Student: The target is a nuclear transport factor 2 family protein from Parahaliea: MRGKSMATGDANSDEVRERNSGNFRTMLKYLGNRDYDSCAKYLADDIYADWPYRPMPTIPDQVSGRENLIAYFRGESDGSQTEGLDEFTPLSYEIENIHHLVDPDVLIAEYSSHAQHIPSGKPYNNKYVGIMKFKGDKIFYWREYVNPAVIYEIYDMLKIPE

The starting minibinder is: MSLEEELAEKVTRVFRKYSKKLEKAFEKVLKDPNNEELIIAFLKARHIIRILINFYPEYLDEEEVEKVFKLVRKFRKVIRERG

This is the structural model for those sequences.
């Protein structure tokens, strides 16, 4: 008796994988340049995002909803003192690897960002692993593993300023 | 005085010092919002305050911290809307 087999790697699935990869690249480009209106077009209205390695101790490590996520990036979240991307020169993102999975709606990316932190004058160079899940052509889940030590160096957290 | 009391006093003193600097820097930015040197001065004061908020929050007054949050939001609006 023949069991039913699922098609894997079909042309539609590969087309979805390439579309999703391109959309993630484009979303990061807009985000790094602080073009939040264009960035938002690639995000689902019910997106969930988190940072398992919390970037700063007193800011949220998870955000639900597109408008909340954009406010988070602007540093305008209610009740928190988020950094906001405007303290940096525009972030230049590079995607170093995209790993396509059996599920074409899920991808893992290795990427980096490069900028200067304006108030401290220090370089900001960070690396990420992101797990993204897509609903249609939009990201509805984004888990970003960031190196918080890079961020802590900018703030010289071991020394109370005079 | 105890070590804990000494730390609390230093954190409070530095926070209030830079909160005043932040307010004065904002007033200058408001009058000349395209002056990058004034914007950087604001960001430098804010940077010091963020160190205290993120790493020494137990020594800070919540109302004073909220006042800083409101000021930063005003600053961001001014910068976003500058010509």
């Amino acid at each position: 008796m023949r069991g039913k087999s699922m098609a894997t790697g079909d042309a539609n699935s590969d087309e979805v994988r390439e579309r999703n990869s391109g959309n993630f690249r484009t979303m990061l480009k807009y985000l790094g340049n602080r073009d939040y209106d264009s960035c938002a077009k690639y995000l689902a209205d019910d997106i969930y995002a988190d940072w398992p390695y919390r970037p700063m101790p007193t800011i949220p490590d998870q955000v639900s909803g597109r408008e909340n996520l954009i406010a988070y990036f602007r540093g305008e979240s209610d009740g928190s003192q988020t950094e906001g991307l405007d303290e940096f020169t525009p972030l230049s993102y590079e995607i170093e690897n995209i790993h396509h999975l059996v599920d074409p709606d899920v991808l893992i990316a290795e990427y980096s960002s490069h900028a200067q932190h304006i108030p401290s004058g220090k370089p900001y160079n960070n690396k990420y692993v992101g797990i993204m899940k897509f609903k249609g052509d939009k990201i509805f889940y984004w888990r970003e593993y960031v190196n918080p030590a890079v961020i802590y160096e900018i703030y010289d957290m071991l020394k109370i300023p005079e | 005085m105890s070590l804990e009391e000494e730390l609390a006093e230093k954190v409070t003193r530095v926070f209030r010092k830079y909160s005043k600097k932040l307010e004065k820097a904002f007033e200058k930015v408001l009058k000349d919002p395209n002056n990058e040197e004034l914007i950087i001065a604001f960001l430098k004061a804010r940077h010091i305050i963020r160190i205290l908020i993120n790493f020494y929050p137990e020594y800070l007054d919540e109302e004073e911290v909220e006042k800083v949050f409101k000021l930063v939001r005003k600053f961001r609006k001014v910068i976003r809307e500058r010509g």

Tutor: All the structures and outcomes we discuss are computed predictions, judged at the interface, and none is a measurement.

Student: The binder's Ile51, in helix 2, rests against target Tyr155 and Pro161. Does I51K favour or disfavour binding?

Tutor: It is predicted to favour binding, and this variant becomes the current lead. Lys51 touches target Tyr155 and Met157 and hydrogen-bonds to the backbone of Tyr155, Asp156 and Lys159. Its amine probably satisfies carbonyl oxygens there, which isoleucine cannot do.

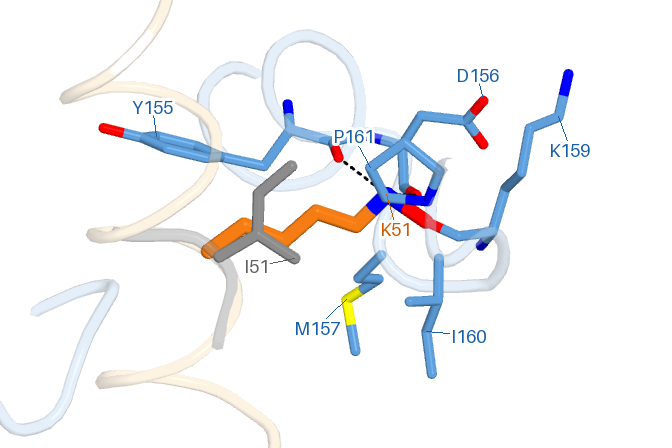
I51K beside target Tyr155, Asp156 and Lys159, with the old side chain gray, the new one orange and target residues blue. Each close-up shows one of several predicted models, with close polar atoms joined by dashes; some don't hold up in repeat predictions, and the text doesn't count them.

Student: K51R/E66K replaces that lysine and the binder's Glu66, which has no stable target contact. True or false: it would outperform the current lead.

Tutor: False, it is predicted to underperform. Arg51 keeps the backbone bonds, but its contact with target Met157 is gone, as are those of binder Phe55 with target Tyr152 and Tyr155. Arginine's larger tip may disturb its neighbours, though Lys66, still out of contact, could contribute.

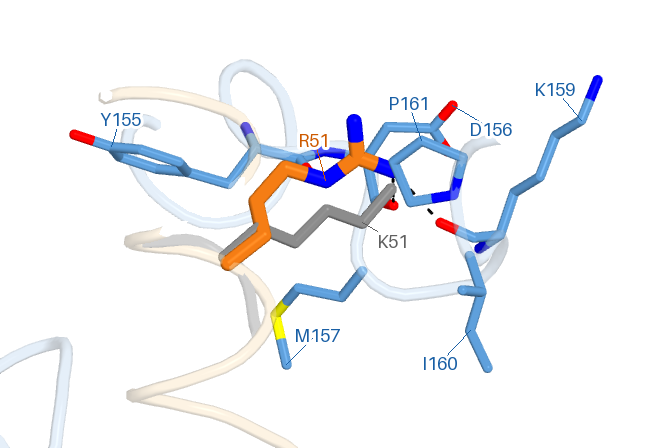
K51R beside target Tyr155, Asp156, Met157 and Lys159.

Student: The binder's Arg76, in helix 3, bonds to the backbone of target Gly75 and forms a salt bridge with Asp86. Would R76K make the binder better?

Tutor: Probably not; it looks unchanged in the prediction, so arginine stays. Lys76 holds target Gly75 but loses the salt bridge, which therefore seems dispensable.

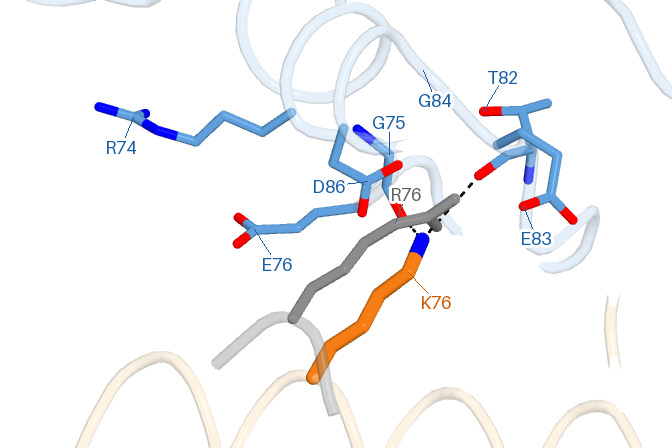
R76K near target Gly75 and Asp86.

Student: K51E/I53M replaces the backbone-bonding lysine and the binder's Ile53, which only grazes target Thr58. In which direction does it push binding?

Tutor: Steeply downward, in the prediction. No reliable bound arrangement emerges, so there are no contacts to interpret. Glutamate cannot donate lysine's hydrogen bonds and may be repelled by target Asp156, but the methionine's share is unknown.

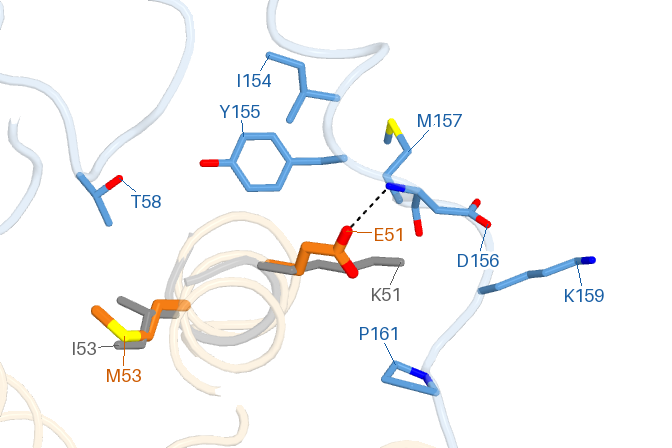
K51E/I53M with target Thr58, Tyr155, Asp156 and Lys159.

Student: The binder's His47 touches target His117, Pro119, Ile154 and Tyr155, while its Phe55 touches target Tyr152, Tyr155 and Met157. What does H47Q/F55E do to binding?

Tutor: It is expected to impair binding. Gln47 reaches only target Pro119 and Leu158, and Glu55 sits near the like-charged target Asp156. Removing rings from a largely nonpolar surface probably hurts, though the two effects cannot be separated.

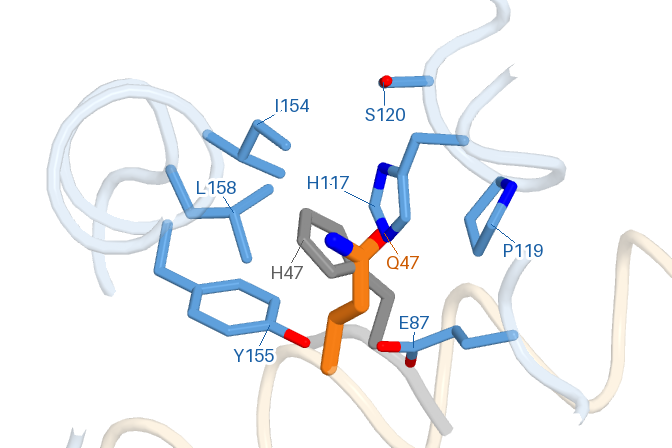
H47Q near target His117, Pro119, Ile154, Tyr155 and Leu158.

Student: In helix 2, Leu43 lies against target Ile118 and Pro119, and Ile53 still skims target Thr58. How does L43M/I53R affect binding?

Tutor: It favours binding in the model, and both changes enter the current lead. Met43 keeps leucine's partners and adds target Glu87. Arg53 hydrogen-bonds to target Thr58 and Gln81 and forms a salt bridge with Asp78. The longer reach of either residue could explain the gain.

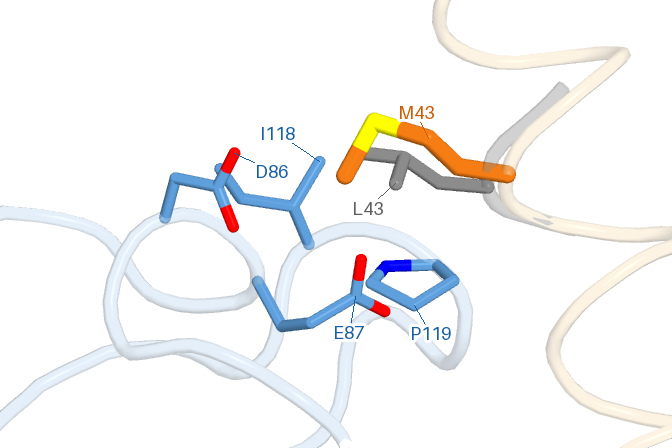
L43M beside target Glu87, Ile118 and Pro119.

Student: M43W/N54D replaces that methionine and the binder's Asn54, which touches target Met56 and hydrogen-bonds to Thr58. True or false: this variant would beat the current lead.

Tutor: False, it is predicted to fall far behind. Trp43 trades target Ile118 for Asp86, while Asp54 keeps asparagine's contacts. These modest shifts do not explain so large a drop. Tryptophan's bulk or extra negative charge near an acidic target may be responsible.

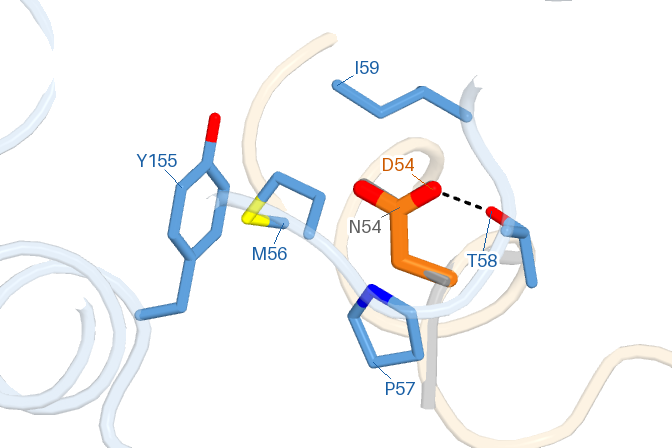
N54D beside target Met56, Pro57 and Thr58.

Student: The binder's Phe55 now contacts target Met56, Pro57, Tyr152, Tyr155 and Met157. Would F55I make the binder better?

Tutor: Probably not; it looks far worse in the model. Ile55 retains only target Met157. Being hydrophobic is apparently insufficient, as a short, branched side chain cannot span the patch that the ring covers.

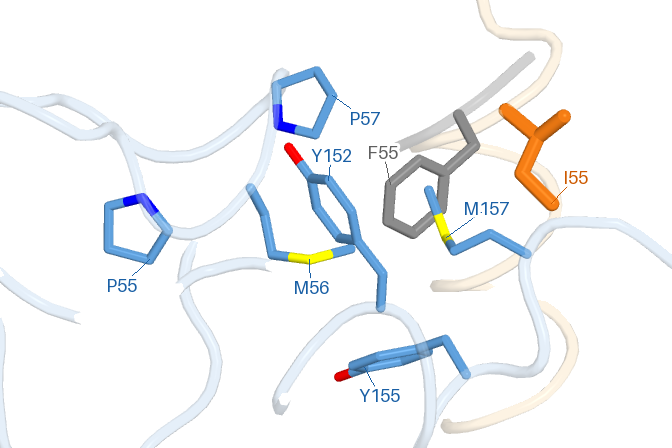
F55I among target Met56, Pro57, Tyr152, Tyr155 and Met157.

Student: In which direction does F55Q, replacing the same ring, push binding?

Tutor: Sharply downward, by prediction. Gln55 touches target Met157 and bonds to its backbone, but loses the ring's other partners. A hydrogen bond seems a poor substitute for broad aromatic contact, so phenylalanine stays.

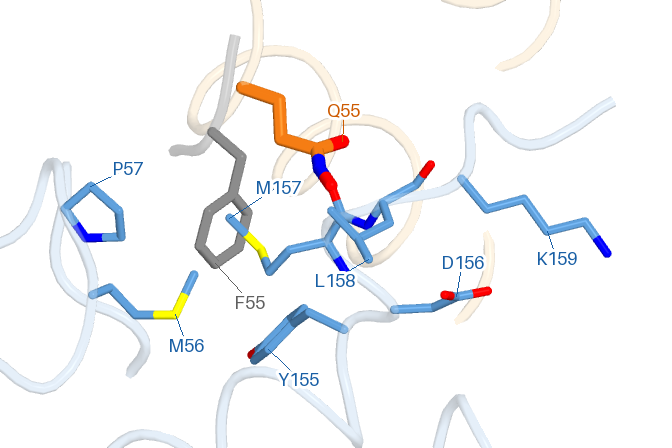
F55Q near target Met56, Pro57, Tyr155 and Met157.

Student: The binder's Arg50 bonds to the backbone of target Ser80 and Thr82, touches Glu83 and forms a salt bridge with Glu87. Its Phe69 leans on target Ser80 and Gln81. Explain what R50A/F69V does.

Tutor: It enhances predicted binding, and both changes join the current lead. Ala50 sits against target Glu83 and Tyr155, and Val69 against target Ser80 and Thr82. Binder Arg53 now bonds to target Ser80 and Thr82, and binder Arg46 pairs with target Asp86. Smaller side chains may let this target loop settle against other partners, though neither change can be credited alone.

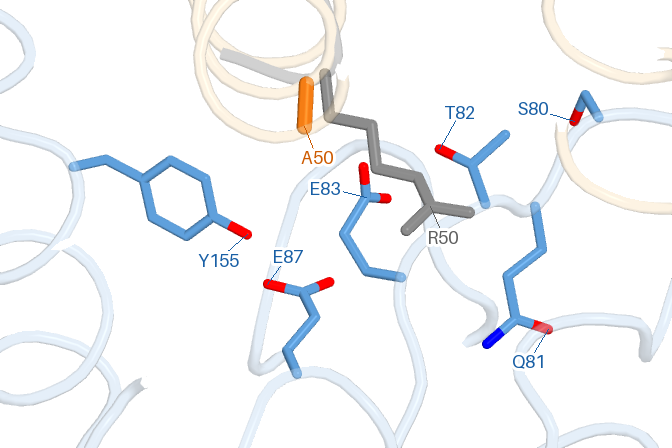
R50A near target Ser80, Thr82, Glu83, Glu87 and Tyr155.

Student: In helix 3, Arg73 touches target Glu76 and bonds to the backbone of Asp78 and Gln81. Binder Arg76 bonds to the backbone of target Arg74, Gly75 and Thr82 and pairs with Asp86. Does R73G/R76E favour binding?

Tutor: It is predicted to disfavour binding. Gly73 makes no lasting contact, and the binder's new glutamate lies close to target Glu76 and Asp86. Lost hydrogen bonds and charge repulsion are both plausible causes, and glycine may also loosen the helix.

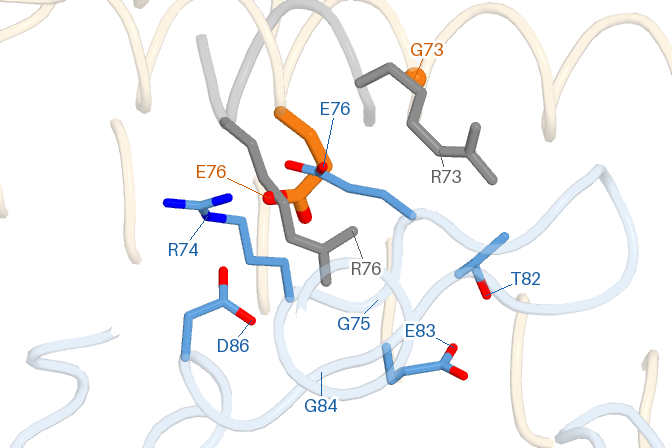
R73G/R76E near target Arg74, Gly75, Glu76, Thr82 and Asp86.

Student: The binder's Arg53 touches target Thr58 and bonds to Ser80 and Thr82. True or false: reverting with R53I would outperform the current lead.

Tutor: False, the two are predicted to tie, and arginine stays. Ile53 only brushes those residues, while binder Asn54 gains a bond to target Glu83, perhaps compensating. Met43 may thus have driven the earlier gain, although the surroundings have since changed.

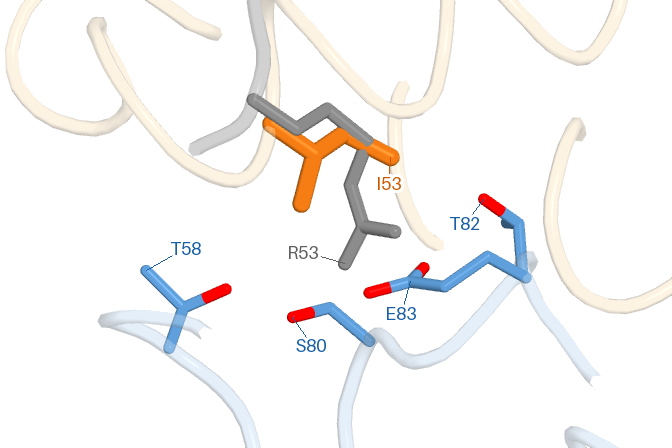
R53I near target Thr58, Ser80 and Thr82.

Student: In helix 1, Leu7 hardly reaches target Ile160, and Arg13 hardly reaches target Glu162. Would L7V/R13Y improve the binder?

Tutor: Probably not; predicted binding looks unchanged, and neither change is kept. Val7 remains marginal and Tyr13 finds no stable partner. Both positions seem too peripheral to matter much.

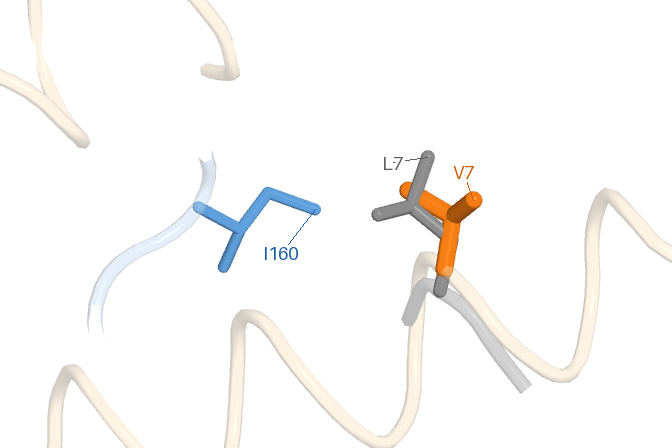
L7V near target Ile160.

Student: The binder's Lys44 rests on target Pro119. Which way does K44I push binding?

Tutor: Nowhere; it stays put in the model, so lysine remains. Ile44 touches the same proline, suggesting that the contact needs only a stretch of hydrocarbon.

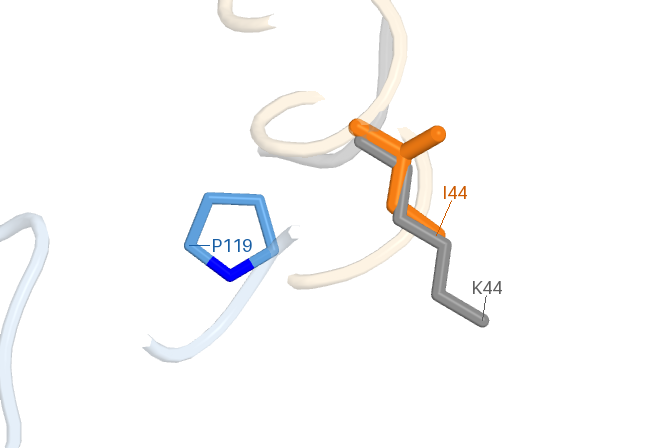
K44I beside target Pro119.

Student: K17H/R76H replaces binder Lys17, which bonds to the backbone of target Glu162, and binder Arg76, with its backbone bonds and bridge to target Asp86. What does it do?

Tutor: It leaves predicted binding about the same and is not carried forward. His17 loses contact, while His76 touches target Gly75 and hydrogen-bonds to target Glu76 and the Thr82 backbone. As with lysine, another hydrogen-bond donor seems adequate at binder position 76.

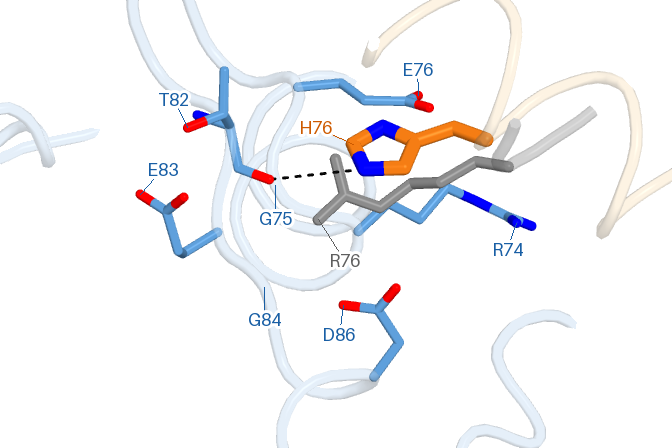
R76H near target Gly75, Glu76, Thr82 and Asp86.

Student: The binder's Val69 touches target Ser80 and Thr82. Its Arg80 forms a salt bridge with target Glu76 but lies near target Arg74. Does V69L/R80W favour or disfavour binding?

Tutor: It disfavours binding in the prediction. Leu69 keeps only target Ser80, and Trp80 gives up the salt bridge and just grazes target Arg74. Binder Arg73 also loses its bonds to target Asp78 and Gln81. Either the lost charge or a loop displaced by leucine could be responsible.

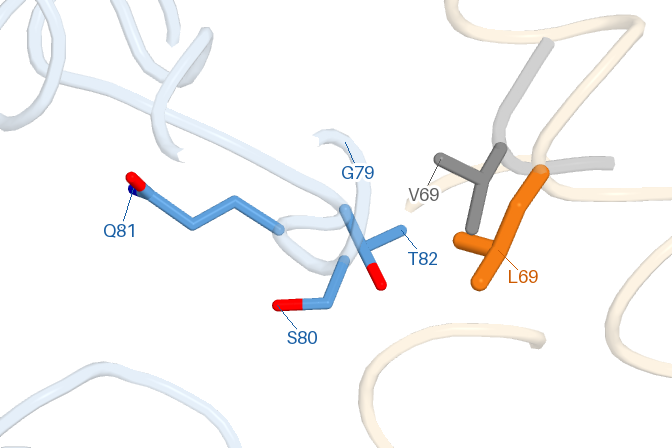
V69L beside target Gly79, Ser80, Gln81 and Thr82.

Student: Which design is best overall?

Tutor: The one carrying L43M/R50A/I51K/I53R/F69V, which has a confidently modelled interface and is predicted to bind far better than the start: MSLEEELAEKVTRVFRKYSKKLEKAFEKVLKDPNNEELIIAFMKARHIIAKLRNFYPEYLDEEEVEKVVKLVRKFRKVIRERG

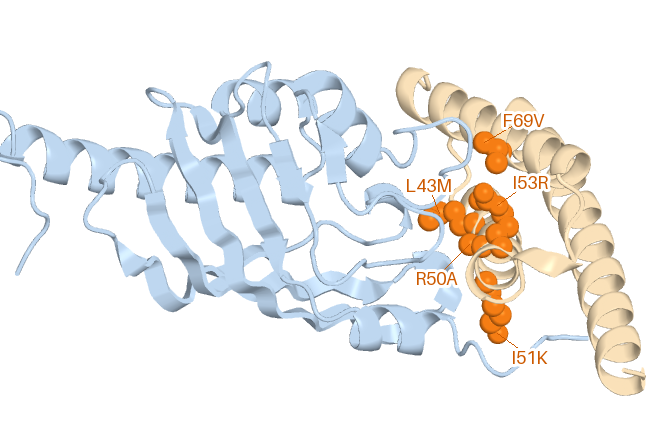
The final complex, with the target pale blue, the binder pale orange and side chains that differ from the start as orange spheres.

Student: What does this target want from a binder?

Tutor: The predictions put helix 2 at the centre. They favour lysine at binder position 51, bonding to the target backbone at Tyr155, Asp156 and Lys159, and phenylalanine at 55, covering target Met56, Tyr152, Tyr155 and Met157. Those positions have the clearest evidence. Paired changes also support methionine at 43 and histidine at 47, both beside target Pro119, and small residues at 50 and 69.

Along the target's acidic stretch from Glu76 to Glu87, the predictions favour hydrogen-bond donors, such as the binder's arginines at 73, 76 and 80, although 76 also accepts lysine or histidine. Binder positions 7, 13, 17, 44 and 53 tolerate the substitutions that were not part of a losing pair.

Above all, the predictions argue against giving up the ring at 55. They also suggest caution with added bulk at 43 and 51, and with acidic residues at 51, 54, 55 or 76: each of those appears only in variants modelled to bind worse, though always alongside another change.